# Design review: a minibinder against a 2'-5' RNA ligase

A loop phenylalanine, set among charged and polar side chains, is the most distinctive residue of this site on the 2'-5' RNA ligase from Bacteroidota. The binder is a helical miniprotein of 74 residues. Nothing here has been assayed: all structures and effects on binding are model predictions.

Target sequence: MQQTRQQLTLFITHQTEVIEQVRAQFNPIQHSLIPAHVTLCREDEIEQLDQVFANIKNIKLNSQIQMTFGAVEQFENGKGVYMPAKAGNDSFQQLRKLILKGINDSPRALLPHITLMHPRNSTCTIEIFEQIKSYPLPTVLSFYKISLITQINGGKWEIIREFDFVVSKKE

Starting binder: MLTPAEREYLRRKARKYGIDRFLRPLYERGASEEEILEEAIAEMEDPAADGDKEAAAFLRFLEAALERIRRERQ

Structure prediction before any mutation:
Amino acid sequence: MQQTRQQLTLFITHQTEVIEQVRAQFNPIQHSLIPAHVTLCREDEIEQLDQVFANIKNIKLNSQIQMTFGAVEQFENGKGVYMPAKAGNDSFQQLRKLILKGINDSPRALLPHITLMHPRNSTCTIEIFEQIKSYPLPTVLSFYKISLITQINGGKWEIIREFDFVVSKKE
Amino acid sequence: MLTPAEREYLRRKARKYGIDRFLRPLYERGASEEEILEEAIAEMEDPAADGDKEAAAFLRFLEAALERIRRERQ
């Protein structure tokens, strides 16, 4: 029987160069499977996909989501590295609530983050962590679409469907 | 080795976070508890980083158990 995972995610589409350079150098296995992203909803949260799609279609995605990220941190086991979102990520939290409305009206709190080294398939040493800290990683990123992605048997994640934010504003 | 209480805790939390689906193939092929703990840790890193205190506590349990089992093998 195949193992299939499905998630909603926010892919980075701008200012990706340094982030992907770090991921390619220090976690090439994960880099080959999925681009840099912020997980929006995990597998256990979106099992009711028809309701999830209905909720997303009812959301007015009328501006991109912007998030500010802090200094890189190691996961608790010291093997992985991530960029944590700072406080003030209300748009992200509100988006989660709207997507999960009627499925789980009190969803668990998330701290959004971008994984640079995943502990499943990389190992961070003190030397590697100090090297990553020296990269000029961006701190403010904008996200322009919600992607439904799937993975079969630990392979490459594939995009099944996307929902674009309307980039408001012109002048 | 994990104690019976530790195995029950692992089972309950793995099911809560939906990671039991990734552990089941390891159990079916007779993987060691070290291998099972390694996979569970990898799957719990992201939920623990999400600010969920219960997930973080479960991750700490997994890491402590793995460290203990590795020492017992030495």
């Amino acid at each position: 029987m195949q193992q299939t995972r499905q998630q909603l995610t926010l892919f980075i589409t701008h200012q990706t160069e340094v982030i992907e350079q770090v991921r390619a150098q220090f976690n090439p296995i994960q880099h080959s499977l999925i681009p840099a992203h912020v997980t929006l909803c995990r597998e256990d949260e979106i099992e009711q996909l028809d309701q999830v799609f209905a909720n997303i279609k009812n959301i007015k995605l009328n501006s991109q989501i912007q998030m500010t990220f802090g200094a890189v941190e190691q996961f608790e086991n010291g093997k992985g590295v991530y960029m944590p979102a700072k406080a003030g990520n209300d748009s992200f939290q509100q988006l989660r609530k709207l997507i999960l409305k009627g499925i789980n009206d009190s969803p668990r709190a998330l701290l959004p983050h971008i994984t640079l080294m995943h502990p499943r398939n990389s190992t961070c040493t003190i030397e590697i962590f100090e090297q990553i800290k020296s990269y000029p990683l961006p701190t403010v990123l904008s996200f322009y679409k919600i992607s439904l992605i799937t993975q079969i048997n630990g392979g490459k994640w594939e995009i099944i469907r996307e929902f674009d934010f309307v980039v408001s504003k012109k002048e | 080795m994990l104690t019976p209480a530790e195995r029950e805790y692992l089972r309950r939390k793995a099911r809560k976070y939906g990671i039991d689906r990734f552990l089941r193939p390891l159990y079916e092929r007779g993987a060691s508890e070290e291998e099972i703990l390694e996979e569970a840790i990898a799957e719990m890193e992201d939920p623990a980083a999400d600010g969920d205190k219960e997930a973080a506590a479960f991750l700490r349990f997994l890491e402590a158990a793995l460290e203990r089992i590795r020492r017992e093998r030495q």

Each variant is made from the best design so far, called the parent sequence, and compared with it.

## Helix 3 and its flanking contacts

The first variant, Glu43Lys with Arg60Lys, is predicted to underperform the parent sequence. Binder Glu43, on helix 3, originally forms salt bridges with target Arg5 and Arg120, while binder Arg60, on helix 4, pairs with target Glu76. The variant cannot be placed reliably. Repulsion between lysine and the arginines is a plausible cause, though the substitutions are not tested separately. Neither is kept.

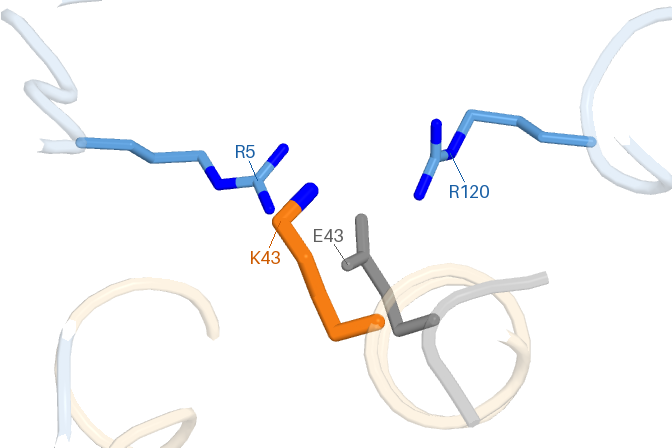
Glu43Lys beside target Arg5 and Arg120, with the old side chain gray, the new one orange and target residues blue. The close-ups each come from a single predicted structure, whose polar contacts are dashed; the discussion ignores those that don't recur across predictions.

What Gly18Phe and Glu43Asp do together is boost predicted binding greatly. The binder's loop glycine has no steady contact, whereas phenylalanine lies against target Arg5, Glu43 and Asp44, probably burying more surface. The shorter acid at binder position 43 keeps the salt bridge to target Arg120 but gives up Arg5. Binder Lys16 also pairs with target Asp44. Both substitutions carry forward and share the credit.

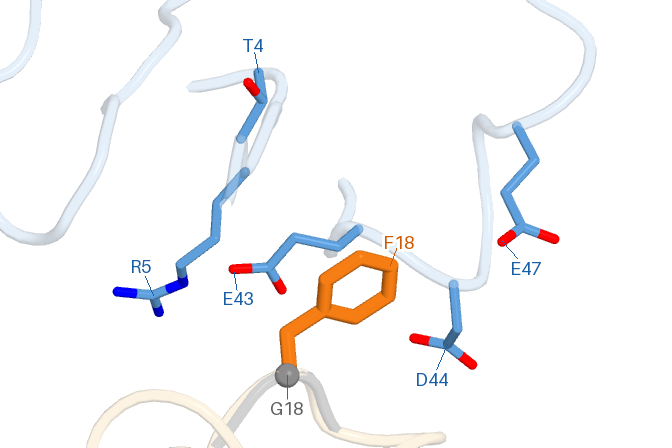
Gly18Phe near target Arg5, Glu43 and Asp44, with the old binder laid onto the new pose.

In the model, Arg21Phe with Asp50Gln appears to boost binding. On helix 2, binder Phe21 trades arginine's hydrogen bond to the target Asn153 backbone for packing against Asn153 and Gly154. Binder Gln50 loses aspartate's salt bridge to target Arg42 and hydrogen bond to His113, but rests against Leu110 and His113 and retains the backbone hydrogen bond with Leu111. The added packing may outweigh the lost polar contacts. Both join the parent sequence.

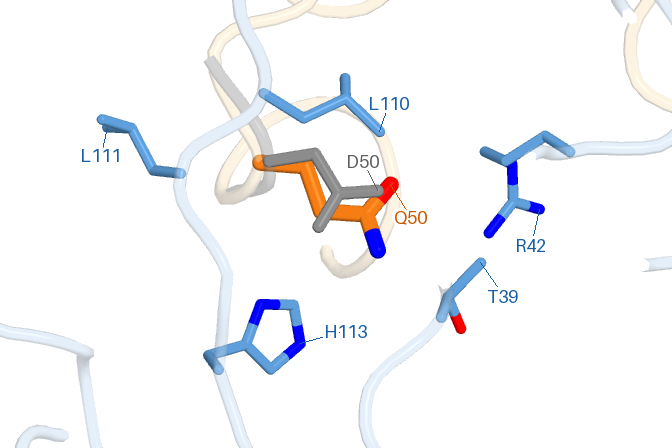
Asp50Gln among target Arg42, Leu110, Leu111 and His113.

## Helix 4 and the target's Glu76 loop

With Phe18Trp and Glu63Ala in place, predicted binding is about the same as for the parent sequence. Binder Trp18 still covers target Arg5 and Glu43 and adds a hydrogen bond to Glu47. Alanine at binder position 63 removes a like-charge approach to target Glu76, but also a hydrogen bond to Asn77. Gains and losses may cancel, and the parent sequence stands.

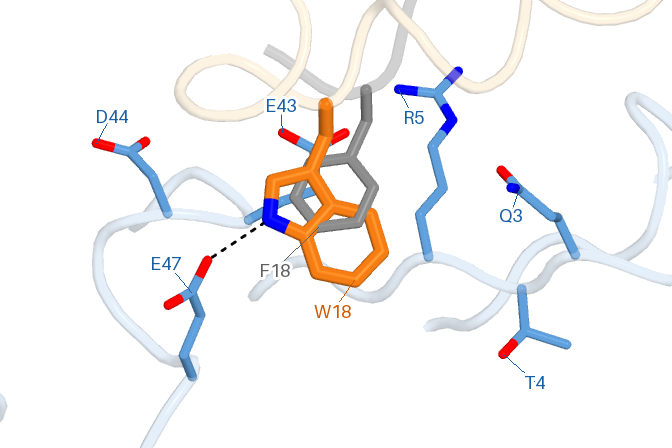
Phe18Trp beside target Arg5, Glu43, Asp44 and Glu47.

When Glu63Trp is applied alone, binding is expected to weaken. The indole lies against target Glu76 and Asn77, but glutamate's hydrogen bond to Asn77 disappears, as does one from binder Glu45 to the same residue. A bulky ring may disturb this polar arrangement, and it is not retained.

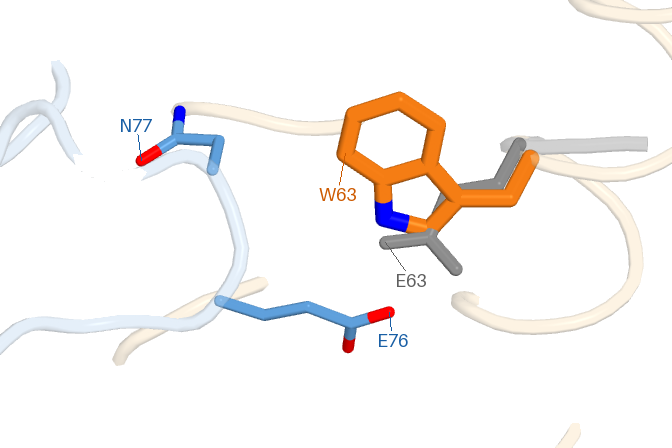
Glu63Trp next to target Glu76 and Asn77.

## Helix 3, the following loop and helix 4

Once Ile41Ala and Asp46Met are made, the binder is predicted to grip the target far more loosely. In the parent sequence, Asp46 pairs with target Arg42 and hydrogen-bonds to His113, while binder Ile41 only grazes target Asn77. No dependable pose emerges for the variant. Methionine cannot replace the acid's interactions, and alanine may leave helix 3 less supported. Both are dropped.

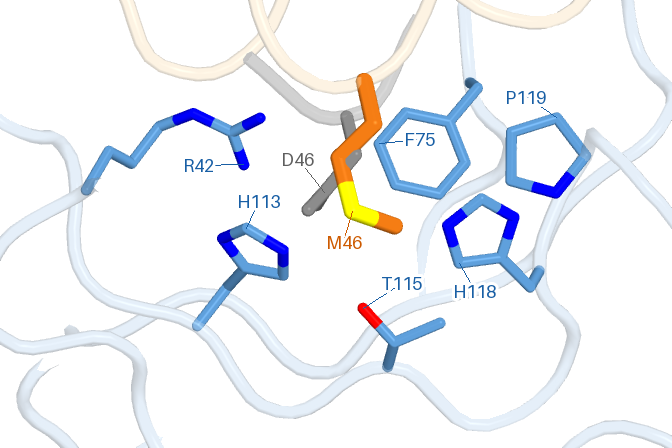
Asp46Met with target Arg42, Phe75, His113 and His118.

Gln50Leu with Leu59Asn falls far below the parent sequence in predicted binding. Binder Gln50 normally sits against target Leu110 and His113, and binder Leu59 just brushes target Glu76 and Asn77. The variant's placement is too uncertain to assign contacts. Either lost polarity at position 50 or poorer hydrophobic packing of helix 4 could be responsible, and neither change is kept.

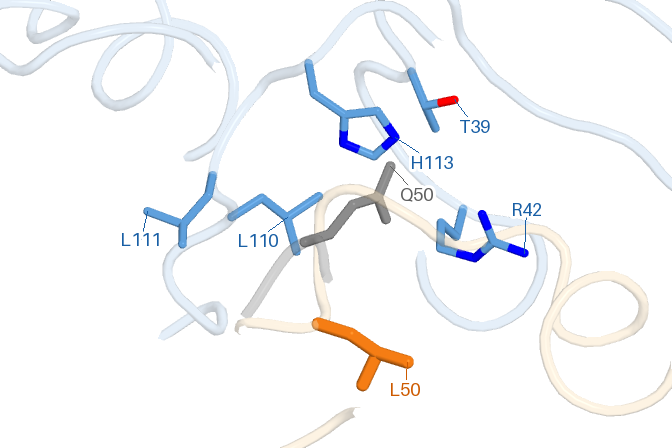
Gln50Leu near target Arg42, Leu110 and His113, with the variant laid onto the earlier design's pose.

Ala42Ser essentially leaves predicted binding as it was. The binder's alanine touches target Pro119, whereas serine hydrogen-bonds to target Lys79. This looks like an even exchange between small side chains, and alanine stays.

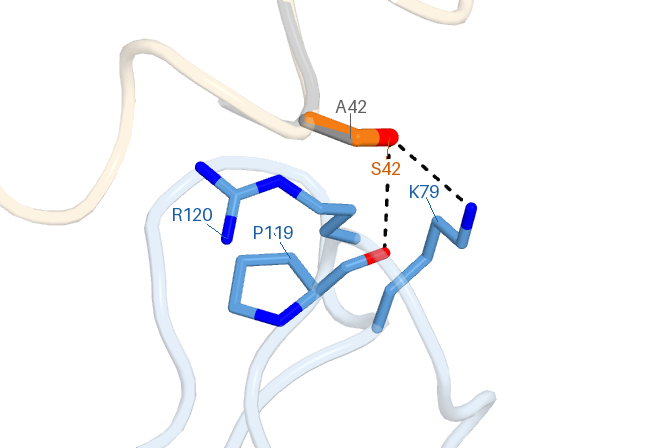
Ala42Ser beside target Lys79, Pro119 and Arg120.

As modelled, Glu63Pro appears to compromise binding severely. Proline loses the hydrogen bond to target Asn77 and scarcely reaches that residue, while binder Asp52 stops packing against target Arg108. Lacking a backbone amide hydrogen, proline probably distorts helix 4, which would explain why it fares so much worse than the variant containing alanine here. Glutamate remains.

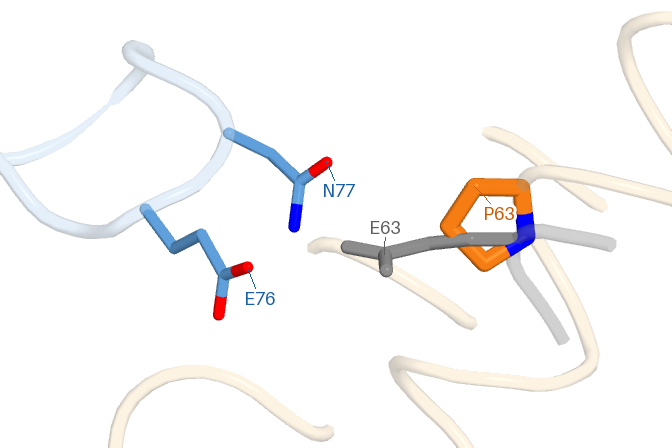
Glu63Pro with target Glu76 and Asn77.

With Asp43His and Glu45Arg in place, computed binding is far weaker than for the parent sequence. Binder Asp43 ordinarily pairs with target Arg120, and binder Glu45 fits against target Phe75 and Pro119 while hydrogen-bonding to Asn77. The variant has no trustworthy pose. Removing both acids and adding a positive charge probably suits this arginine-bearing surface poorly, so the acids stay.

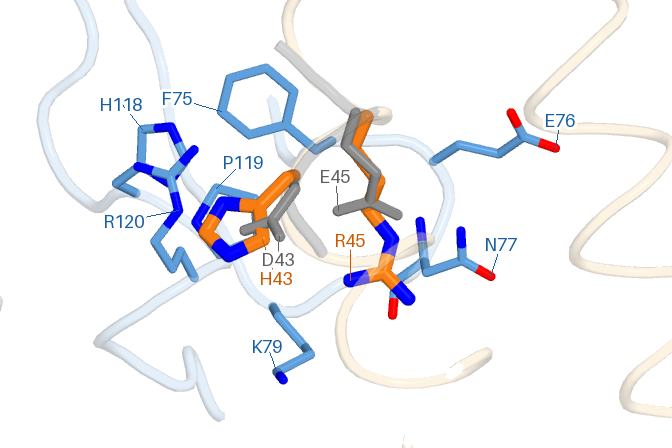
Glu45Arg and Asp43His near target Phe75, Asn77, Pro119 and Arg120, with the variant laid onto the earlier design's pose.

When Ile41Glu is applied, binding is expected to weaken sharply. Both side chains make only glancing contact with target Asn77, so the interface does not explain the result. Isoleucine may support the binder's own fold, an inference that also fits the earlier variant containing Ile41Ala. The substitution is discarded.

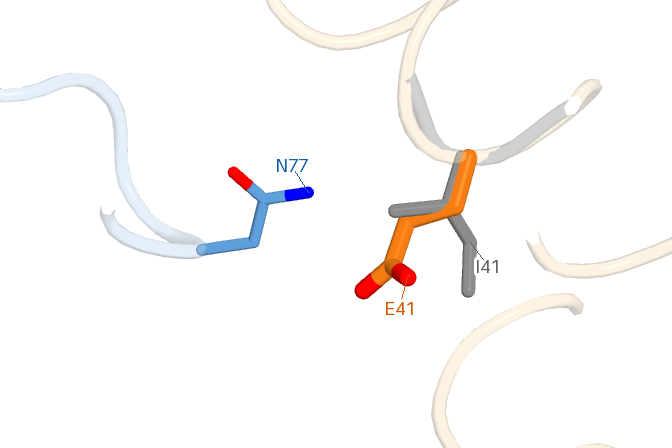
Ile41Glu beside target Asn77.

## Helices 2 and 4 at the edges of the site

Once Phe22Trp and Glu63Arg are made, the binder is predicted to hold the target more loosely. Binder Trp22 touches target Arg120 and Gly154, just as phenylalanine does. Binder Arg63 gains a salt bridge to target Glu76 but loses the hydrogen bond to Asn77. The contacts do not show which substitution is costly, only that the new charge pair is not enough to improve this variant. Neither carries forward.

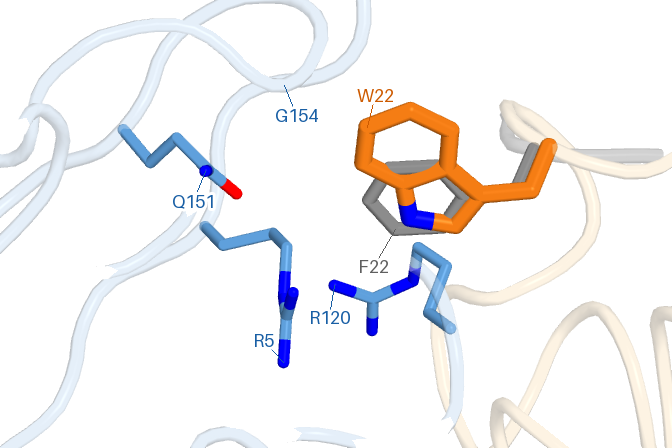
Phe22Trp among target Arg5, Arg120, Gln151 and Gly154.

## The target surface around Phe75 and His113

Ala49Ile is predicted to outperform the parent sequence. At the end of binder helix 3, alanine touches only target Phe75, while isoleucine also reaches Tyr82 and His113. Binder Asp46 gains contact with target Phe75 and loses its salt bridge to Arg42. The larger aliphatic side chain probably fills space among the rings. Made alone, this substitution earns the credit and enters the parent sequence.

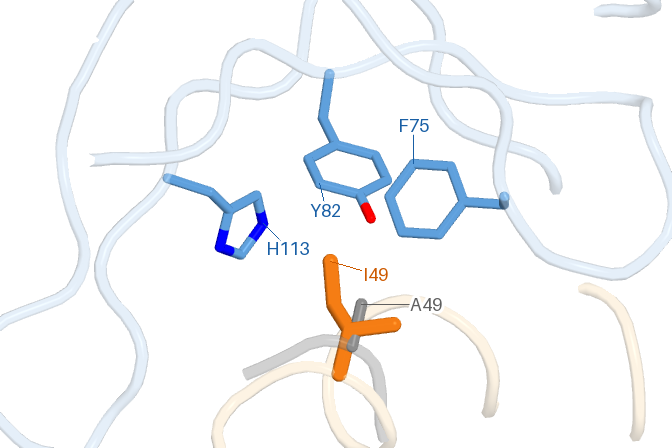
Ala49Ile with target Phe75, Tyr82 and His113.

What Arg24Val and Gln50Tyr do is reduce predicted binding. Valine loses only binder Arg24's faint contact with target Met1. Binder Tyr50 lies against target Thr39, Arg42 and Leu110 and hydrogen-bonds to the backbone of Leu40 and Cys41. However, it gives up glutamine's hydrogen bond to Arg42, contact with His113 and backbone pairing with Leu111. The ring may displace the binder loop, though its effect is not isolated. Both are set aside.

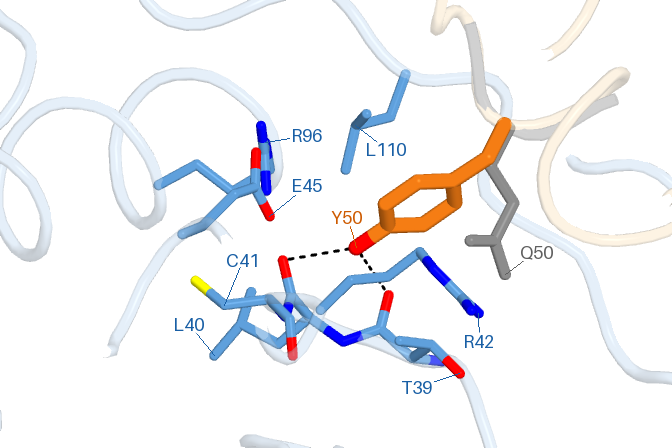
Gln50Tyr near target Thr39, Leu40, Cys41, Arg42 and Leu110.

In the prediction, Glu45Arg with Asp46Glu appears to compromise binding greatly. Binder Arg45 still lies against target Phe75, Asn77 and Pro119, but exchanges the hydrogen bonds to Asn77 for one to the Glu76 backbone. Binder Glu46 keeps the bond to target His113 and adds Thr115, while leaving His118. Binder Phe18 and Ala42 also lose packing against target Gln3 and Pro119, respectively. Both variants containing Glu45Arg fare badly, which casts suspicion on the charge reversal without isolating it. The parent sequence is unchanged.

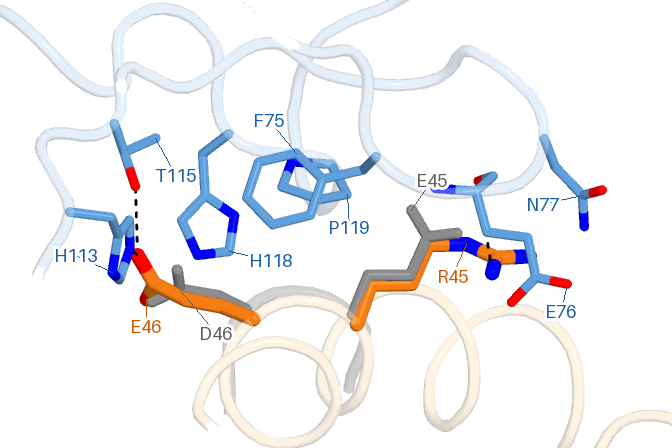
Glu45Arg and Asp46Glu among target Phe75, Asn77, His113, Thr115 and His118.

## The whole interface

The best design carries Gly18Phe, Arg21Phe, Glu43Asp, Ala49Ile and Asp50Gln. It is predicted to bind far better than the starting binder, and its interface is modelled with confidence.

Final binder: MLTPAEREYLRRKARKYFIDFFLRPLYERGASEEEILEEAIADMEDPAIQGDKEAAAFLRFLEAALERIRRERQ

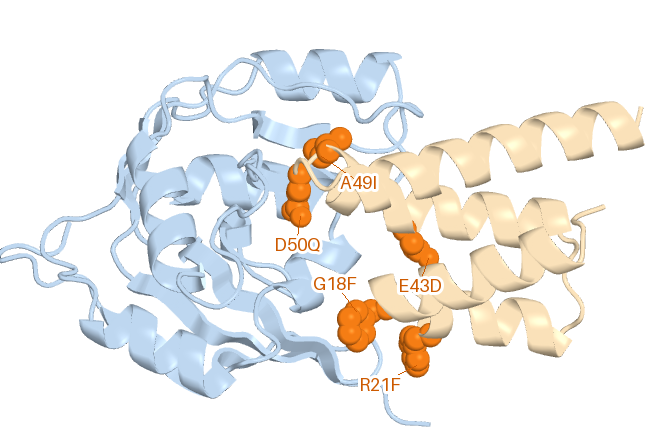
The final complex, with the target pale blue, the binder pale orange and side chains that differ from the start as orange spheres.

The predictions favor aromatic packing at one end of the site, with binder Phe18 against target Gln3, Arg5 and Glu43, binder Phe21 against target Asn153 and Gly154, and binder Phe22 against target Arg120. Along helix 3 they favor acids: Asp43, Glu45 and Asp46 engage target Arg120, Asn77 and His113, respectively. The clearest single preference is for isoleucine over alanine at binder position 49, facing target Phe75, Tyr82 and His113. Next to it, polar Gln50 preserves the backbone pairing with target Leu111. Binder position 42 accepts alanine or serine.

The predictions argue against an acid in place of binder Ile41, and against proline or tryptophan at position 63. On the less direct evidence of paired substitutions, they also disfavor basic residues at binder positions 43 and 45, longer side chains at 46, leucine or tyrosine at 50, and a polar replacement for Leu59.